Substitutions in a nanobody against a sponge CARD protein

The binder, a nanobody, covers a mostly helical surface of a CARD domain-containing protein from Amphimedon queenslandica. The site combines polar and charged side chains with small hydrophobic patches.

Target sequence: NPKDILRTHSDKLVHAISVNLYNVTDALYAKELIPQQTKDEVHVQGVADNKKASNLVYVLEGQLESSLNPEQYLIDICHVLINQQHRTLTDIATSILHQLGECVCVYIISDQYSHYISIH

Starting binder: QVQLQESGGGLVQAGGSLRLSCAVSGISVNKATNYWYRQAPGKQRELVAIIYVDGDIAYADSAKGRFTISRDNTKNTVYLQMDNLKPEDTAVYYCNARRRGATYWGQGTQVTVSS

Predicted structure:
């Protein structure tokens, strides 16, 4: 189920997100996947990026748990992660999508090339 | 039923101090992340201070060095000690708590700092 899938990847997500924290946060907010409060929290001073990333993943888990459509919510998160065009985030996101049983089209924009992952 | 009630606001001269209180019922303050926000007339609500579940604390730049967030688990209350107050600190101050996927707001308390 989506909650267990996200939880299994949470440690990897915390580390990967902390390297690209602000861009990931702003993209999640732009897609209405996190509330304004979470965006504001990430932008405060005096908290280490890995702590902020841990808190962000905790918020995602809570939002997923309360979502009317948890599978779609997790899919939407994964698309944001892939759009960061960061190898580690893409690897995590595609692993999550594979576990959801989704047919995944992954675009890697390096000279306009793209790759697809087909799930039967 | 979760309820948050702010108190301790009022009129104070610049350079003075105030202590705001946020009495919480329905959840334990030590099992939530607790926030103070403020909103000045005609401005967007802005974050002032955070105290996380594990006790770590963060401040907005405008509050750093002058404001102190704390909590008292036995009274289930969150505090904002505000020192060296300036006219630009004039705002309605709101406490807020987040636990899991839910967030809760108080009604706010007015702080007015005269020059």
């Amino acid at each position: 189920n989506p909650k267990d899938i996200l939880r299994t990847h949470s440690d990897k997500l915390v580390h990967a997100i902390s390297v690209n924290l602000y861009n990931v946060t702003d993209a999640l907010y732009a897609k209405e996947l996190i509330p304004q409060q979470t965006k504001d929290e990430v932008h405060v001073q005096g908290v280490a990026d890995n702590k902020k990333a841990s808190n962000l993943v905790y918020v995602l888990e809570g939002q997923l748990e309360s979502s009317l459509n948890p599978e779609q919510y997790l899919i939407d998160i994964c698309h944001v992660l892939i759009n960061q065009q960061h190898r580690t985030l893409t690897d995590i996101a595609t692993s999550i999508l594979h576990q959801l049983g989704e047919c995944v089209c992954v675009y890697i924009i390096s000279d306009q090339y793209s790759h697809y992952i087909s799930i039967h | 039923q979760v309820q948050l009630q702010e108190s301790g606001g009022g009129l104070v001269q610049a350079g003075g101090s105030l202590r705001l209180s946020c009495a919480v019922s329905g959840i334990s303050v030590n099992k939530a992340t607790n926030y103070w926000y403020r909103q000045a007339p005609g401005k967007q609500r802005e974050l002032v201070a955070i105290i996380y579940v594990d006790g770590d604390i963060a401040y907005a730049d405008s509050a750093k060095g002058r404001f102190t967030i704390s909590r008292d688990n036995t009274k289930n209350t969150v505090y904002l000690q505000m020192d060296n107050l300036k006219p630009e600190d004039t705002a309605v101050y709101y406490c807020n708590a987040r636990r899991r996927g839910a967030t809760y707001w108080g009604q706010g308390t007015q702080v007015t700092v005269s020059s």

Numbering runs sequentially along each chain, with no antibody scheme. At the start, binder Y35, Y37 and R98 gather around target Q37 and E41, while the CDR2 loop reaches target V44, K51 and N55. All structures and effects on binding described here are computed, not measured in a laboratory. Each variant carries substitutions in the binder and is compared with the template, the best design so far.

1. What does R98Y do? R98, in CDR3, hydrogen-bonds to target Q37 and T38 and forms a salt bridge with E41. Prediction: The variant is expected to bind far more tightly and becomes the template. Y98 lies against target P35, Y58, V59 and Q63, hydrogen-bonding to Q63 and the V59 backbone. A ring with a polar tip seems to suit this partly hydrophobic patch.

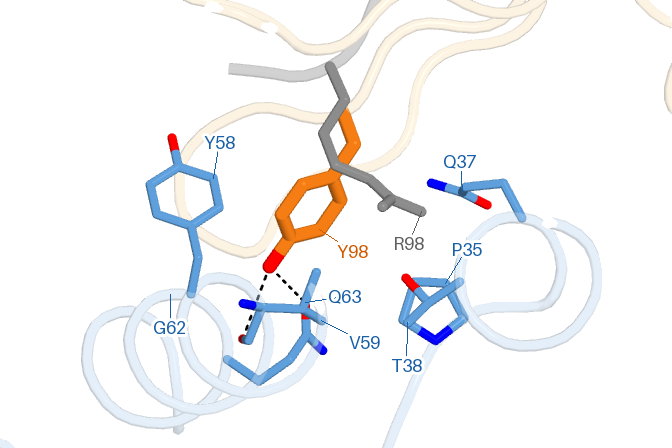
R98Y near target P35, Q37, V59 and Q63, with the old side chain gray, the new one orange and target residues blue. Here and below, any dashes link polar atoms that lie close in one sampled model; only those that persist from model to model count as bonds in the text.

2. How does Y98F fare? It removes the hydroxyl from the tyrosine that bonds to target V59 and Q63. Prediction: Binding is computed to be much weaker. F98 still touches target P35 and V59 but makes no hydrogen bonds, suggesting that the hydroxyl anchors the ring.

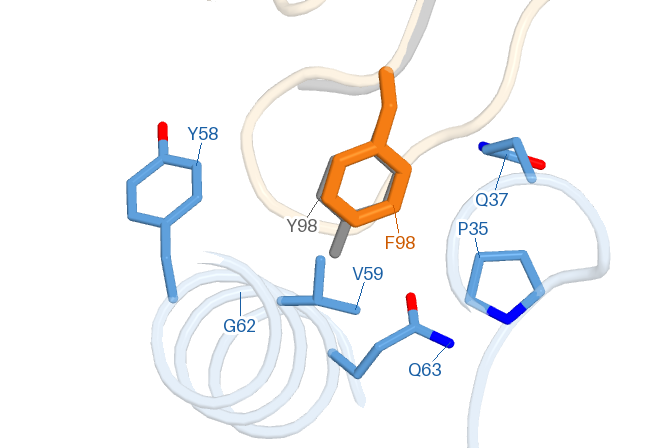
Y98F beside target P35, V59 and Q63.

3. What follows from G101A? G101, in CDR3, only grazes target G62, Q63 and S66. Prediction: The modelled interface deteriorates sharply. A101 rests on target Q63, while binder Y98 loses its packing there and its bond to the V59 backbone. The added methyl may crowd the tyrosine in this template.

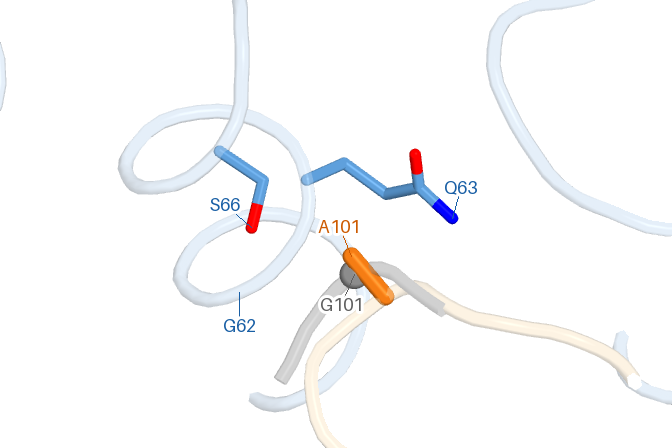
G101A beside target G62, Q63 and S66.

4. What about Y52Q/V53I/G101T? Y52 lies on target K51 and N55, V53 brushes target Y58, and G101 skims the helix around Q63. Prediction: Together they are expected to reduce affinity greatly. Q52 bonds to target E41 and T101 meets S66, but the ring's packing is gone, as is binder Y98's bond to the V59 backbone. Either loss could contribute.

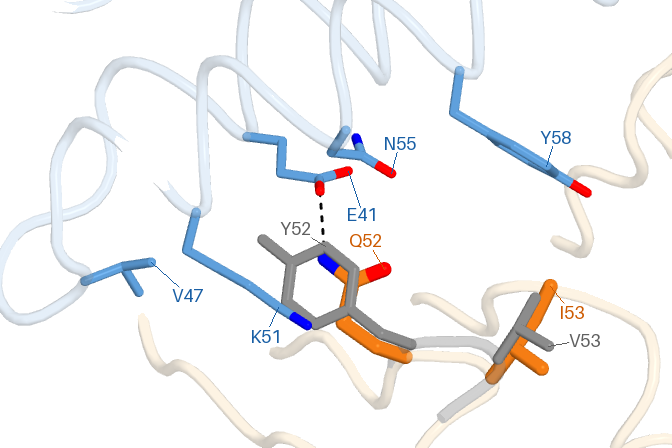
Y52Q and V53I near target E41, K51, N55 and Y58.

5. How does the template respond to D56E/Y98R/T103S? D56 pairs with target K51, Y98 occupies the patch around V59, and T103 bonds to Q37. Prediction: Modelled binding is far weaker, and the binder cannot be placed reliably. Reversing the earlier gain at 98 is a plausible cause, though it is not isolated here.

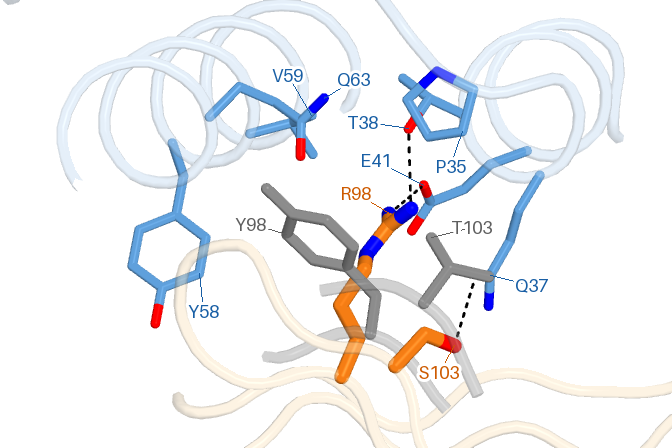
Y98R and T103S near target P35, Q37, V59 and Q63.

6. What happens with T103V? T103, in CDR3, both touches and hydrogen-bonds to target Q37. Prediction: The variant is predicted to bind more weakly. Valine, similar in shape, contacts target P35 and Q37 but cannot form the bond. Binder N96 gains a bond to Q37, apparently without making up the loss.

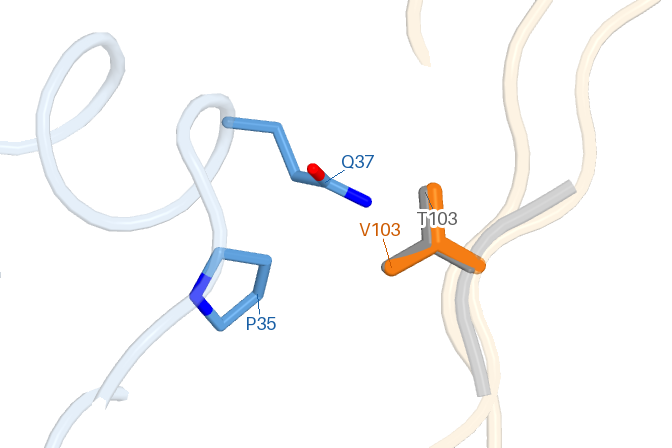
T103V beside target P35 and Q37.

7. What is the effect of G101N? A polar side chain replaces the glycine skirting target G62, Q63 and S66. Prediction: Expected affinity falls steeply. N101 touches target G62 and bonds to S66, but binder Y98 loses its bond to the V59 backbone, and binder Y35 and L47 stop packing on target E41. The new bond may come at the cost of the wider fit.

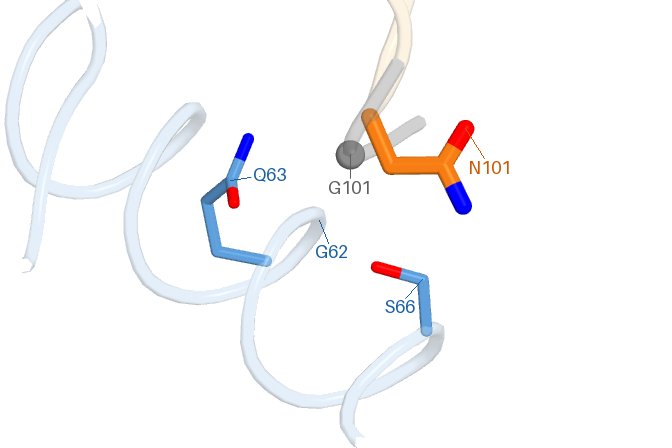
G101N facing target G62, Q63 and S66.

8. Where does Y35E/Y59K/G101R lead? Y35, in CDR1, contacts target Q37 and bonds to E41. Binder Y59 lies lightly against target V44 and Q45, and G101 against Q63. Prediction: The modelled interface deteriorates severely, with no dependable pose. Repulsion between E35 and target E41 is one possible reason.

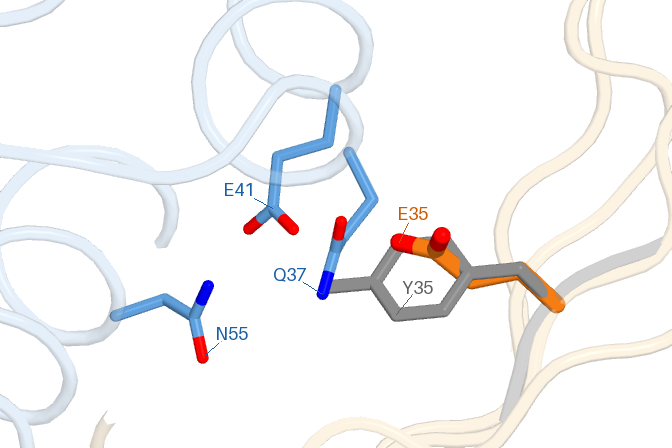
Y35E laid onto the template's pose, near target Q37, E41 and N55.

9. What comes of I50R/D54F/G101R? I50 rests on target E41, D54 forms a salt bridge with K51, and G101 sits close to Q63. Prediction: Computed binding is much weaker, and the binder's position is uncertain. Removing the salt bridge or introducing bulky arginines could be responsible.

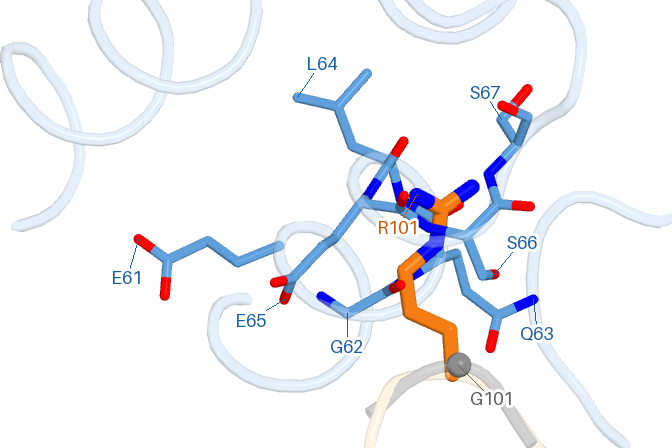
G101R laid onto the template's pose, near target G62, Q63 and S66.

10. What if the variant is Y35T/Y52K/Y98A? These tyrosines cover target Q37 and E41, K51 and N55, and the V59 patch, respectively. Prediction: It is predicted to bind far more weakly. The binder shifts, with T35 barely reaching target Q37, K52 touching E41 and A98 touching Q37. The replacements probably cannot cover the surface that the rings did.

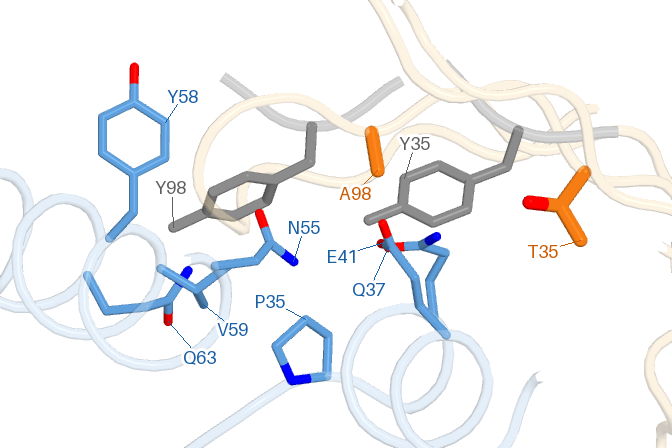
Y98A and Y35T near target Q37, E41, V59 and Q63.

11. How does K31W/D54W/G101Q perform? K31 grazes target Y58, D54 pairs with K51, and G101 brushes Q63. Prediction: A large drop in affinity is expected. W31 finds no stable partner, W54 lies on target N55 and Y58, and Q101 bonds to Q63. These additions seem not to repay the loss of the salt bridge and of binder Y35's bond to target E41 and Y98's to V59.

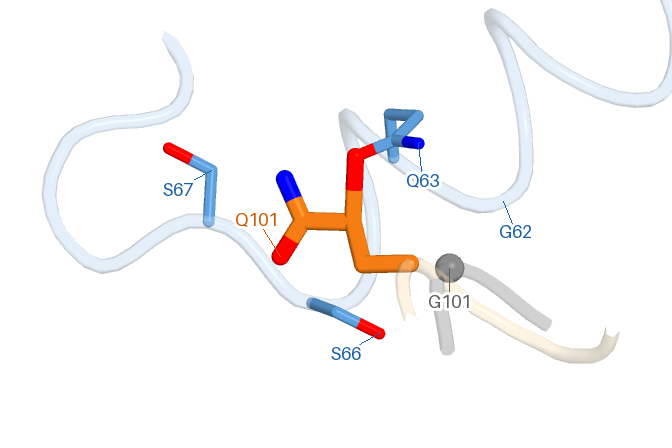
G101Q beside target G62, Q63, S66 and S67.

12. What does T33L/A58G/G101A bring? T33, in CDR1, just reaches target N55, while A58, in CDR2, skims V44 and V47, and G101 skims Q63. Prediction: The modelled interface improves, and this variant becomes the template. L33 packs against target N55, binder I50 gains V44, and binder Y52 gains E41 and V47. A101 meets target Q63, and binder Y98 again loses its bond to the V59 backbone. Since G101A alone was unfavorable, the gain probably depends on L33, G58 or both, perhaps by letting CDR2 settle closer.

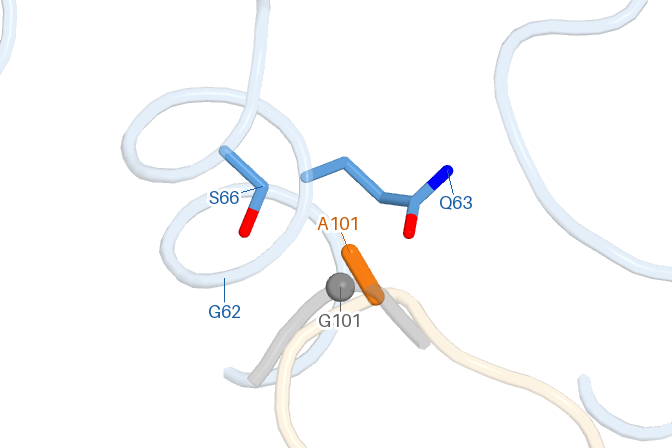
G101A in this variant, beside target G62, Q63 and S66.

13. What results from Y35M/D54E/Y59F? Y35 bonds to target E41, D54 pairs with K51, and binder Y59 makes a backbone hydrogen bond with Q45. Prediction: Binding is modelled as far weaker. E54 and F59 preserve their predecessors' interactions, whereas M35 touches target Q37 without bonding to E41. That missing bond is the likeliest explanation, although no variant tests it alone.

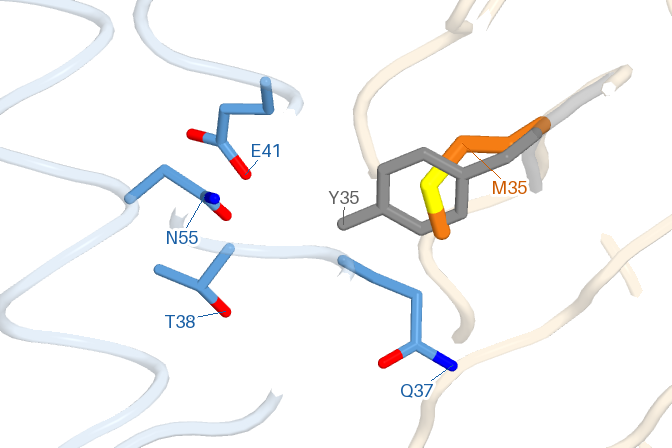
Y35M near target Q37, T38, E41 and N55.

14. What about I57L/G58L/R100K? I57 and G58 lightly touch the target loop at V44 to V47, and R100 grazes S66. Prediction: The set is expected to reduce affinity markedly. L58 presses on target V44, G46 and V47, and K100's backbone bonds to S66. However, binder I50 loses target V44, and binder Y35 its bond to E41. Bulk at 58 may wedge the surfaces apart.

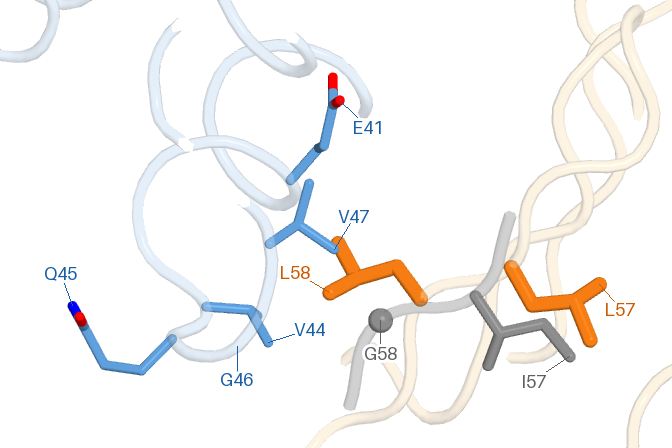
G58L and I57L near target V44, Q45, G46 and V47.

15. How does L33W/Y98M/A101L fare? L33 rests on target N55, Y98 lies on P35, Q37 and V59 and bonds to Q63, and A101 touches Q63. Prediction: The modelled interface deteriorates greatly. W33 and L101 meet target Y58, while M98 only brushes E41. Leaving the V59 patch and Q63 probably costs more than the larger side chains supply.

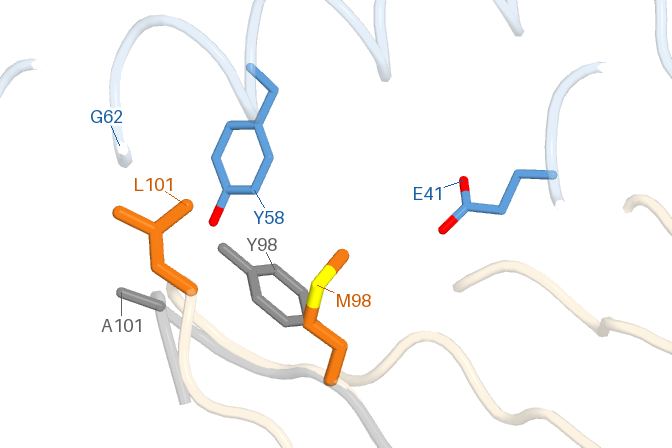
Y98M and A101L near target E41, Y58 and G62, with the old binder laid onto the new pose.

16. What happens with Y35K/N96I/Y98E? All three original residues touch target Q37, N96 only faintly, and the tyrosines bond to E41 and Q63. Prediction: Computed binding is far weaker, with no trustworthy placement. Charged side chains seem poor stand-ins for these rings, even with a lysine that might pair with target E41.

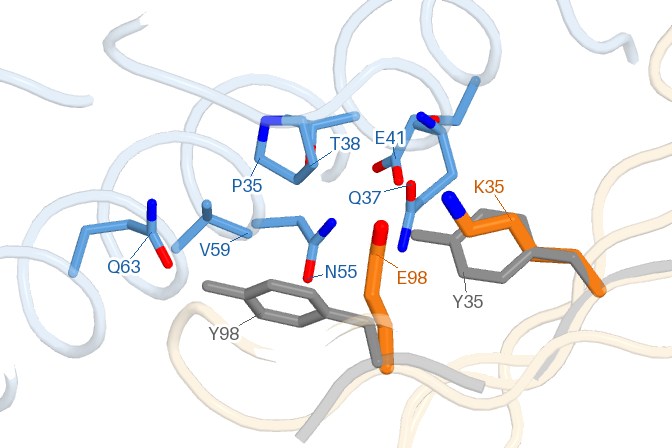
Y98E and Y35K laid onto the template's pose, near target Q37, E41, V59 and Q63.

17. What does D56E/Y98R/A101S do? D56 forms a salt bridge with target K51, Y98 covers V59, and A101 touches Q63. Prediction: The variant is predicted to bind much more weakly. E56 touches target K51 without the salt bridge, S101 meets G62, and R98 returns to Q37 and E41. Losing both the K51 pairing and the tyrosine's contacts plausibly explains the decline.

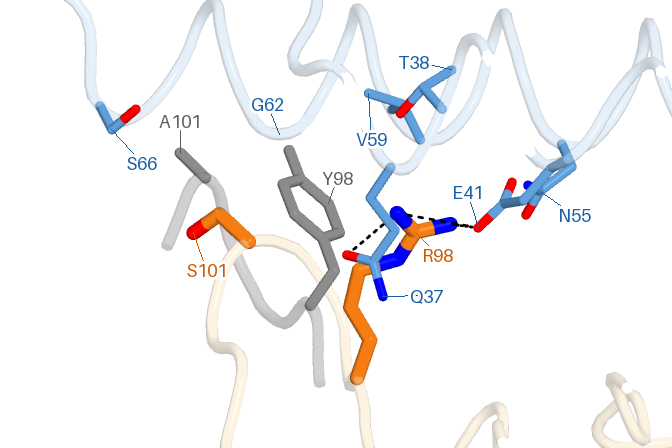
Y98R and A101S near target Q37, E41, V59 and G62.

The best design overall is variant 12, which carries T33L/A58G/R98Y/G101A. It is predicted to bind far more tightly than the starting binder, and its interface is modelled with confidence.

Final binder: QVQLQESGGGLVQAGGSLRLSCAVSGISVNKALNYWYRQAPGKQRELVAIIYVDGDIGYADSAKGRFTISRDNTKNTVYLQMDNLKPEDTAVYYCNAYRRAATYWGQGTQVTVSS

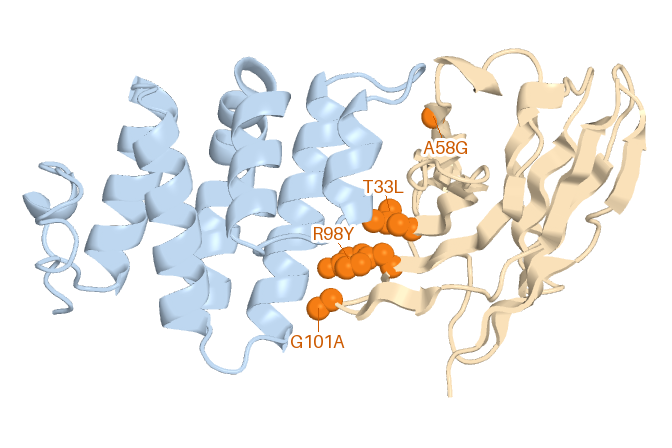
The final complex, with the target pale blue, the binder pale orange and side chains that differ from the start as orange spheres.

For this target, the predictions most clearly favor tyrosine at binder 98, with its ring on target P35 and V59 and its hydroxyl reaching Q63, and threonine at binder 103, bonding to target Q37. With less direct evidence, they favor tyrosines at binder 35 and 52 bonding to target E41, and aspartates at binder 54 and 56 facing target K51. Binder Y37 bonds to target D40, and binder L47 and I50 give hydrophobic cover to target V44, though these roles are not tested singly. Leucine at binder 33, glycine at 58 and alanine at 101 are supported only as a set. The predictions argue against anything larger than alanine at 101, bulk at 58, and trading the interface tyrosines or aspartates for new contacts elsewhere.